# Mutations in an antibody Fv against a secreted protein

The site on this target, a secreted protein or one domain of it, mixes aliphatic side chains with lysines and exposed backbone. A binder must cover the nonpolar surface without leaving charges or hydrogen-bonding groups buried and unpaired.

Target sequence: MKNWLLAVGLLAIGGQALAAAKPCEELKSEIDAKLKAKGVSGYSLEVVDKGAAGSAKVVGTCDGGRKEIVYSRK

Starting Fv: VH: EVQLQESGPGLVQPSQSLSITCTVSGFSLTEFFIHWVRQSPGKGLEWLGVIYLNGKTDYNAAFISRLSISKDNSKSQVFFKMNSLQTNDTAIYFCVRSELVYLELTYWGQGTLVTVSA VL: DVLMTQTPLSLPVSLGDQASISCRSSQTLSDGGIPIPLEWYLQKPGQSPKLLIYKVSSRASGVPDRFSGSGSGTDFTLKISRVEAADLGVYYCFQSGDTPGTFGGGTKLEIK

The predicted pose of the binder on its target:
């Protein structure tokens, strides 16, 4: 729904998307690919609300800054 | 306790090759990346390259034509080879462990001085 | 390559002073939704560099809270609120966001 509004027209561009705003699944896929290309395994990547990471390592910010991607070892 | 120790030749003549072995302990080469960094009076600290968990490497483009990094996980050893040394390659050479996610350079070897002199 | 420019080259202080060290990158360290890969290292005389700060402002394990990092874009700062003798040495900033990773030229913190 919110992606639909942003895609509708130029007026949606005046919305509050951050300069590096990116769908969380796209950023998560990019981070996952970089880790795998370097031989890293045995981890999980999880999308959480901003500020909900606790002690987990934050490796990305997405969805206009509303979400974070956290890394943990399985 | 995490340790990295470089073993190199000390003195090298111009145009010869440099080989340094980094021996690690307290961790496995299957768990962390190993970087090579050198320090010289003329250029300060220079990042040279990295070897990843799976043996793939990235090199500083300025050195890529003459630098090779490899490892033997079972021996806990990382190998640094640089060809065609000149006097401005005189430096202290470090192997350095990095973390996997933020890539911070957390543990450094003591360094080994390599002098390139006729 | 990203050029990292540190100022000052030499910073003479008295023990107990505040110290501030600047690092400027030749291009914005990218924020593609990934934490800014800007770090600070201290090299004491006769020793290897040691990590102080990563991700601009996160202290490494065992680093006292009198060390703080800040900055964004191209301008980054390391502050030491009360200099102790153990803090003397050369400070380096480092970026790993673009290959090759690059270090600043160093700032020597020394007693005046």
């Amino acid at each position: 729904m919110k992606n639909w509004l942003l895609a509708v027209g130029l007026l949606a561009i005046g919305g509050q998307a951050l300069a590096a705003a990116k769908p969380c699944e796209e950023l998560k896929s990019e981070i996952d690919a970089k880790l795998k290309a370097k031989g890293v395994s045995g981890y999980s990547l999880e999308v959480v609300d901003k500020g909900a990471a606790g002690s987990a390592k934050v490796v990305g910010t997405c969805d206009g800054g509303r979400k974070e991607i956290v890394y943990s070892r399985k | 306790e995490v340790q990295l120790q470089e073993s190199g030749p000390g003195l090298v003549q111009p145009s010869q090759s440099l080989s340094i072995t980094c021996t690690v302990s307290g961790f496995s080469l299957t768990e962390f990346f190993i970087h090579w960094v050198r320090q010289s009076p003329g250029k300060g600290l220079e990042w040279l390259g990295v070897i990843y968990l799976n043996g793939k490497t990235d090199y500083n483009a300025a050195f890529i034509s003459r630098l090779s990094i490899s490892k033997d996980n079972s021996k806990s050893q990382v190998f640094f080879k640089m060809n065609s040394l000149q006097t401005n390659d005189t430096a202290i050479y470090f192997c350095v462990r990095s973390e996997l996610v933020y890539l911070e350079l957390t543990y450094w070897g003591q360094g080994t001085l390599v002098t390139v002199s006729a | 390559d990203v050029l990292m420019t540190q100022t000052p080259l030499s910073l003479p202080v008295s023990l107990g002073d505040q110290a501030s060290i600047s690092c400027r990158s030749s291009q914005t360290l990218s924020d593609g939704g990934i934490p800014i890969p800007l770090e600070w290292y201290l090299q004491k005389p006769g020793q290897s560099p040691k990590l102080l700060i990563y991700k601009v402002s996160s202290r490494a394990s065992g680093v006292p809270d009198r060390f703080s990092g800040s900055g964004s874009g191209t301008d980054f700062t390391l502050k030491i609120s009360r200099v102790e003798a153990a803090d003397l040495g050369v400070y380096y900033c480092f970026q790993s966001g673009d290959t090759p990773g690059t270090f600043g030229g160093g700032t020597k913190l020394e007693i005046k």

Binder residues are marked HC (heavy chain) or LC (light chain), with sequential numbering along each chain. All structures and effects on binding are a prediction model's presumably reasonable guesses, not measurements. Each mutant is built on and compared with the baseline, the best design so far.

## HC Y to K at position 52, LC P to G at position 35

HC Y52 lies against target K38, and LC P35 against target V59. Replacing both is predicted to be severely damaging. The mutant cannot be placed reliably, so its contacts are unknown. Repulsion between lysines and a loosened LC loop are both plausible causes.

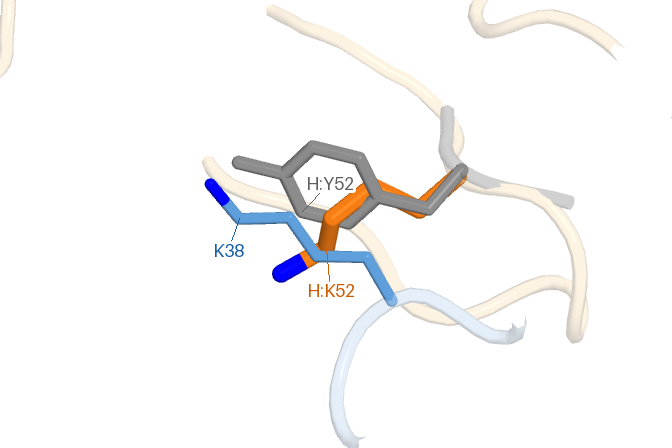
HC Y to K at position 52, overlaid on the baseline pose near target K38, with the old side chain gray, the new one orange and target residues blue. Only one of the repeated predictions is pictured each time, with dashes for its possible hydrogen bonds; a bond that most other predictions lack is treated as absent in the text.

## HC Y to D at position 102, LC G to S at position 33

HC Y102 contacts target K57 and V58 and hydrogen-bonds to the latter's backbone, while LC G33 pairs backbone to backbone with target T61. The predicted effect is positive, and this mutant becomes the baseline.

In a shifted pose, HC D102 forms a salt bridge with target K57. LC S33 keeps the backbone bond and adds contact with target L27 and A19, and LC D31 also reaches that alanine. Either mutation could supply the gain.

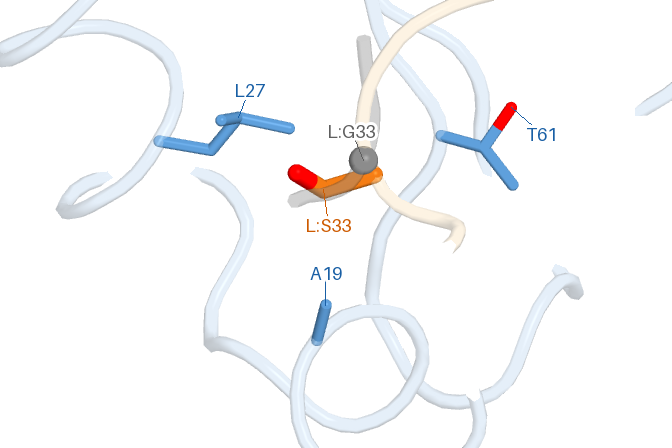
LC G to S at position 33, with target A19, L27 and T61.

## LC S to L at position 30, LC P to A at position 35

LC S30 has no persistent partner, whereas LC P35 rests on target V59. The mutant is a far poorer predicted binder. Neither new residue holds a contact, and the bond from LC S33 to target T61 disappears, although HC E104 gains a salt bridge with target K57. Proline may brace the loop for backbone pairing, but its role is not isolated.

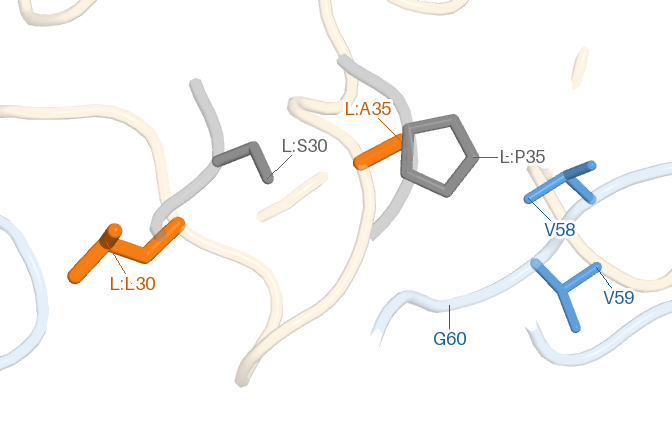
LC S to L at position 30 and P to A at position 35, with target V58, V59 and G60.

## LC I to Y at position 34

LC I34 only grazes target V59. Tyrosine here is predicted to stabilize the complex and is carried forward. It lies against L27 and I31 on a target helix and hydrogen-bonds to target E30. The likely advantage is a ring that covers aliphatic surface while presenting a hydroxyl to the neighboring carboxylate.

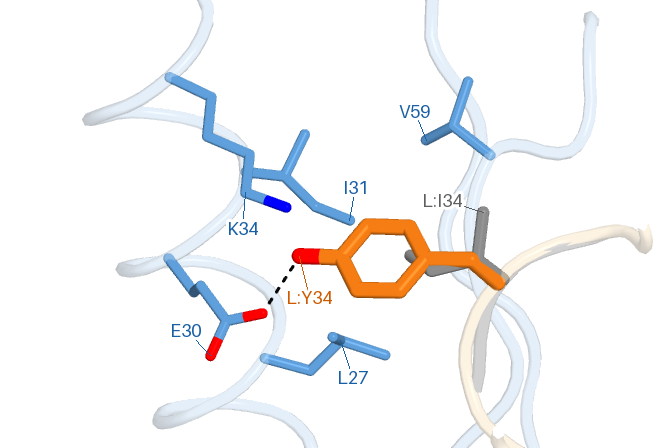
LC I to Y at position 34, with target L27, E30, I31 and V59.

## HC E to D at position 99, HC D to Y at position 102

In the current baseline, HC E99 and HC D102 make only marginal contact with target K57. The two mutations together are predicted to be advantageous, and both enter the baseline.

The pose adjusts, and HC D99 forms a salt bridge with target K57. The restored HC Y102 recovers its original contacts, including the bond to the target V58 backbone, while LC K55 loses its bond there. One well-placed acid beside a ring seems to suit this lysine better than two loosely engaged acids.

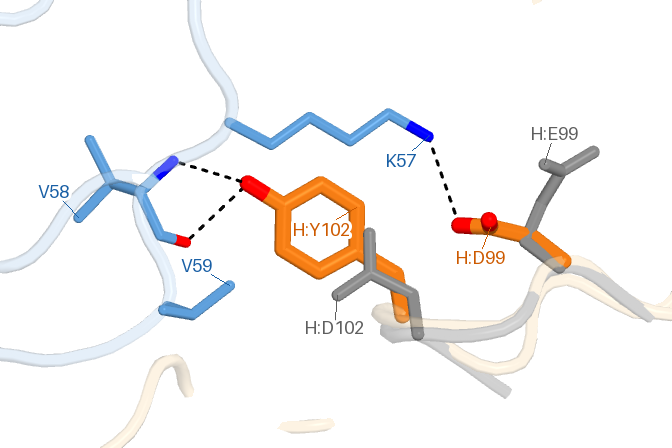
HC E to D at position 99 and D to Y at position 102, with the previous binder overlaid on the new pose near target K57, V58 and V59.

## HC F to M at position 33, LC G to D at position 101

HC F33 covers target K38 and V40, and LC G101 brushes target L5. This mutant is predicted to bind much more weakly. The pose moves, HC M33 retains only a glancing contact with target K38, and LC D101 finds no stable partner. Lost aromatic packing is a likely cost, and an unpaired charge may add to it.

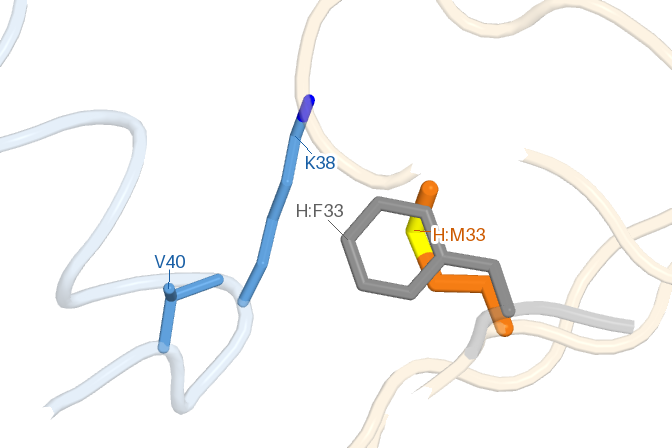
HC F to M at position 33, with target K38 and V40.

## LC S to G at position 33, LC P to D at position 35

LC S33 contacts target L27 and bonds to the target T61 backbone, while LC P35 sits on target V59. The predicted effect is strongly negative. The Fv adopts a different pose, in which LC D35 hydrogen-bonds to target T61 and LC G33 loses the backbone pairing. The new polar bonds apparently cannot replace the original packing and loop geometry.

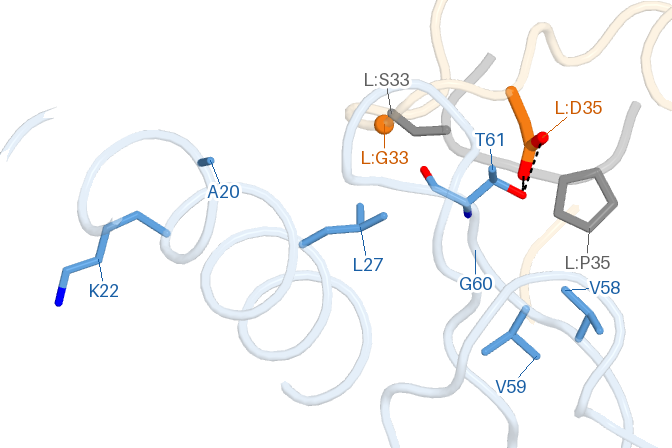
LC S to G at position 33 and P to D at position 35, with target L27, V59 and T61.

## LC T to Y at position 28

LC T28 makes no consistent contact with the target. Tyrosine is predicted to be tolerated, with no clear gain, so the baseline stands. The ring reaches target G14, a contact that is probably too peripheral to matter.

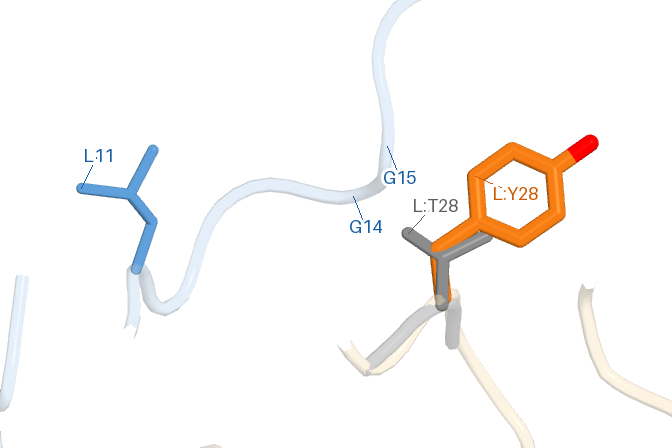
LC T to Y at position 28, with target L11, G14 and G15.

## LC S to R at position 33

LC S33 touches target L27 and pairs with the backbone of target T61. Arginine is predicted to destabilize the complex. It preserves both interactions and adds a salt bridge with target E30, but also lies against target K22. Repulsion from that lysine may outweigh the new ion pair.

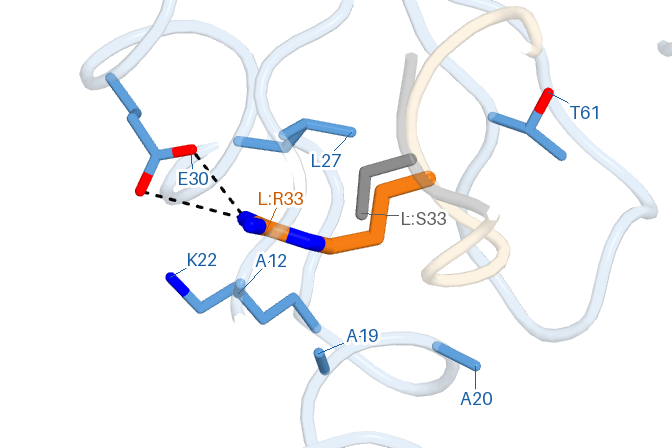
LC S to R at position 33, with target K22, L27, E30 and T61.

## HC D to L at position 58, LC G to H at position 97

HC D58 skims target N3, and LC G97 lightly touches target W4, L5 and A7. The result is a poorer predicted binder. HC L58 has no lasting contact, and LC H97 just reaches target L11. The pose shifts, bringing HC H35 and LC S96 to target W4. These contacts do not clearly explain the loss.

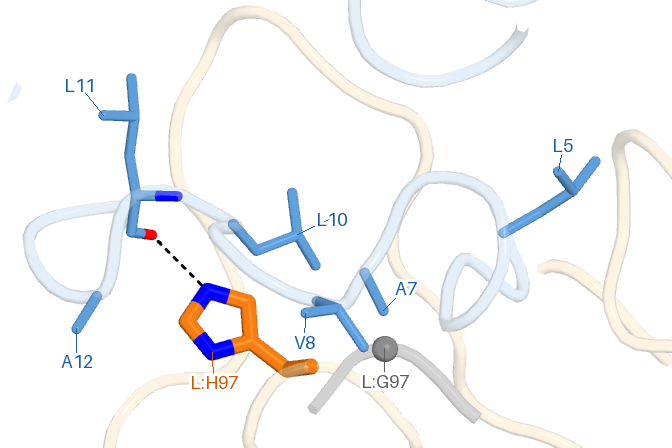
LC G to H at position 97, with target L5, A7 and L11.

## HC D to Q at position 58, LC G to E at position 32

HC D58 is in marginal contact with target N3, as is LC G32 with target A20 and T61. The pair of mutations is predicted to be damaging. In a shifted pose, HC Q58 is disengaged and LC E32 gains no contacts. The loop may favor glycine's backbone freedom, though the contacts offer no clear cause.

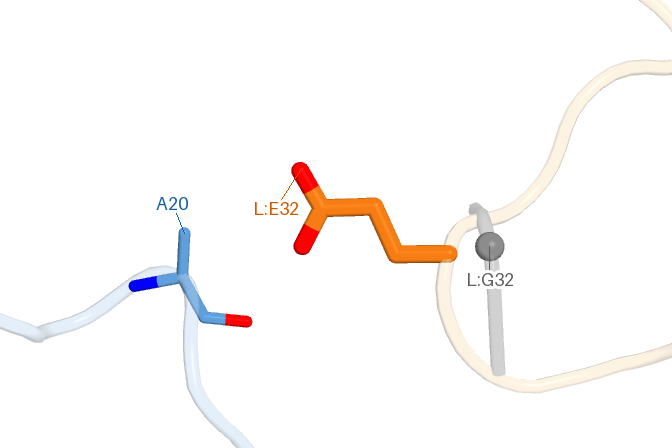
LC G to E at position 32, with target A20.

## HC Y to V at position 52, LC G to P at position 32

HC Y52 leans on target K38, while LC G32 hardly meets target A20 and T61. The mutant is predicted to bind more weakly. HC V52 still contacts target K38, and as the pose shifts, LC P32 meets target L18, A20 and A21 and LC S33 bonds to the target K22 backbone. Losing the ring or constraining the loop may cost more than these additions return.

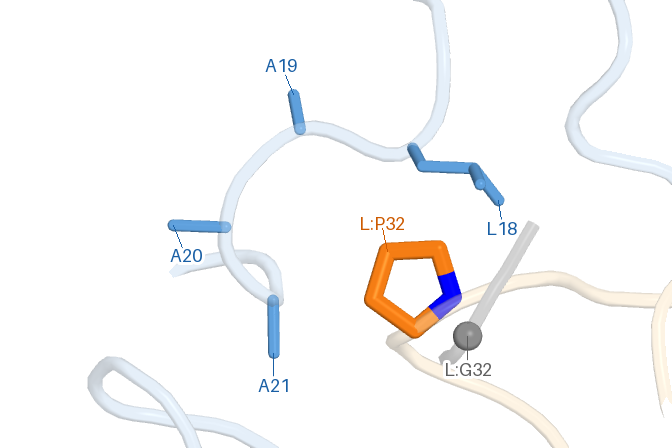
LC G to P at position 32, with target L18, A20 and A21.

## HC D to E at position 58

HC D58 scarcely reaches target N3. Lengthening the acid leaves predicted binding essentially unchanged, and the baseline is retained. HC E58 has no regular partner, consistent with a position at the margin of the interface.

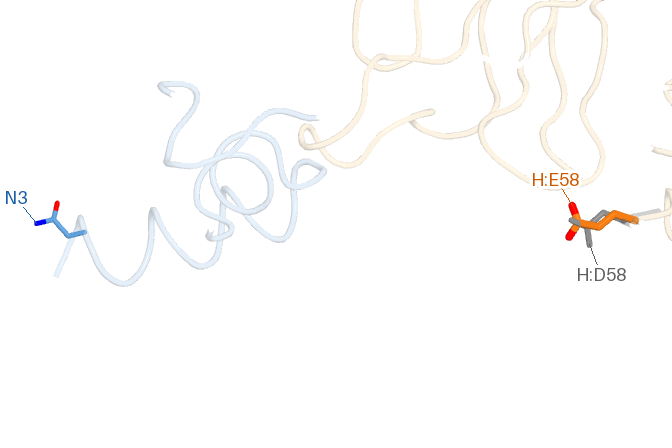
HC D to E at position 58, with target N3.

## HC Y to V at position 102, LC S to R at position 96

HC Y102 lies on target K57 and V58 and bonds to the strand's backbone, whereas LC S96 grazes target L5. The predicted effect is negative. The pose shifts, and neither new residue engages the target consistently. Valine lacks tyrosine's reach and hydroxyl, which could explain the loss, although the arginine may contribute.

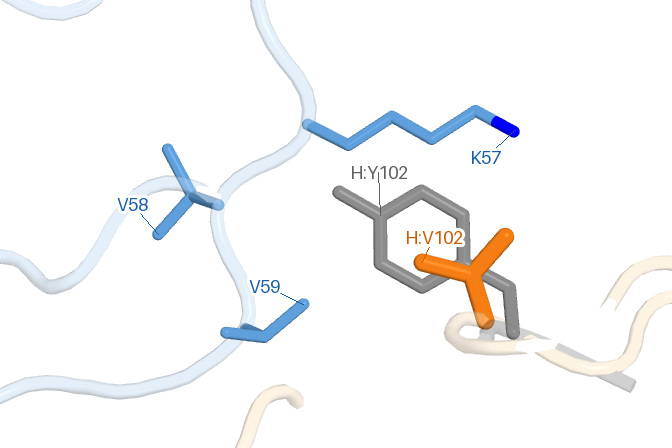
HC Y to V at position 102, with target K57, V58 and V59.

## HC N to D at position 54, LC Y to F at position 34

HC N54 hydrogen-bonds to the target A37 backbone and contacts target K38 and G39. LC Y34 covers target G9, L27 and I31 and bonds to target E30. Changing both is predicted to destabilize the complex greatly.

HC D54 retains only target G39. LC F34 keeps the ring's packing and adds target V8, but loses the hydrogen bond. Each mutation removes a donor with little change in shape, suggesting that at least one of these bonds matters.

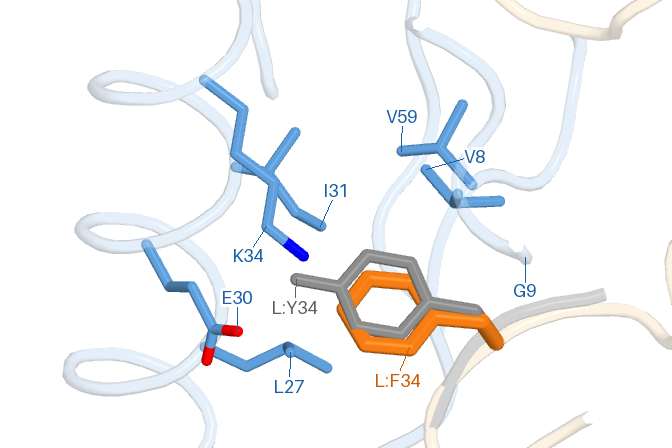
LC Y to F at position 34, with target V8, G9, L27, E30 and I31.

## The final design and what the target favors

The best design is predicted to bind far more tightly than the start, with a confidently modelled interface. It carries HC E to D at position 99, LC G to S at position 33 and LC I to Y at position 34.

Final Fv: VH: EVQLQESGPGLVQPSQSLSITCTVSGFSLTEFFIHWVRQSPGKGLEWLGVIYLNGKTDYNAAFISRLSISKDNSKSQVFFKMNSLQTNDTAIYFCVRSDLVYLELTYWGQGTLVTVSA VL: DVLMTQTPLSLPVSLGDQASISCRSSQTLSDGSYPIPLEWYLQKPGQSPKLLIYKVSSRASGVPDRFSGSGSGTDFTLKISRVEAADLGVYYCFQSGDTPGTFGGGTKLEIK

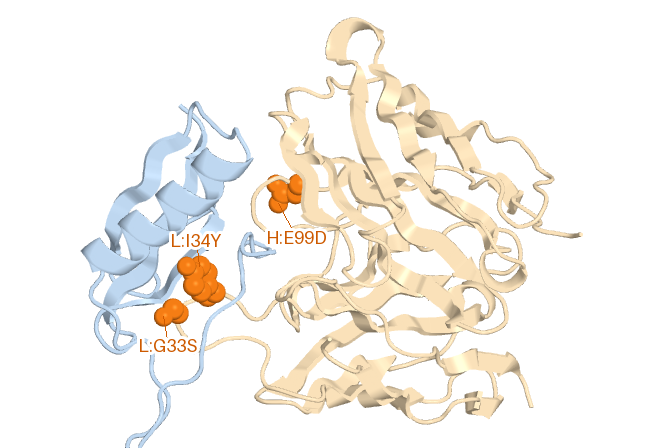
The final complex, with the target pale blue, the binder pale orange and side chains that differ from the start as orange spheres.

Around target K38 and V40, the predictions favor aromatic rings at HC positions 33 and 52, with HC L53 and the donor HC N54 bonding to the target backbone. Target K57 and V58 suit a short acid at HC position 99 together with tyrosine at HC position 102. HC L100, V101 and L103 add nonpolar contacts, though none is varied.

On the LC, the predictions favor glycine at position 32, a small residue such as serine at 33 pairing with the target T61 backbone, tyrosine at 34 against the target helix, and proline at 35 over target V59. Many of these preferences rest on paired mutations, but the benefit of LC Y34 is seen alone.

The predictions argue against replacing that proline, removing interface rings or hydrogen-bond donors, and placing a positive charge beside target K22. Extra peripheral contacts do not appear to make up for such changes.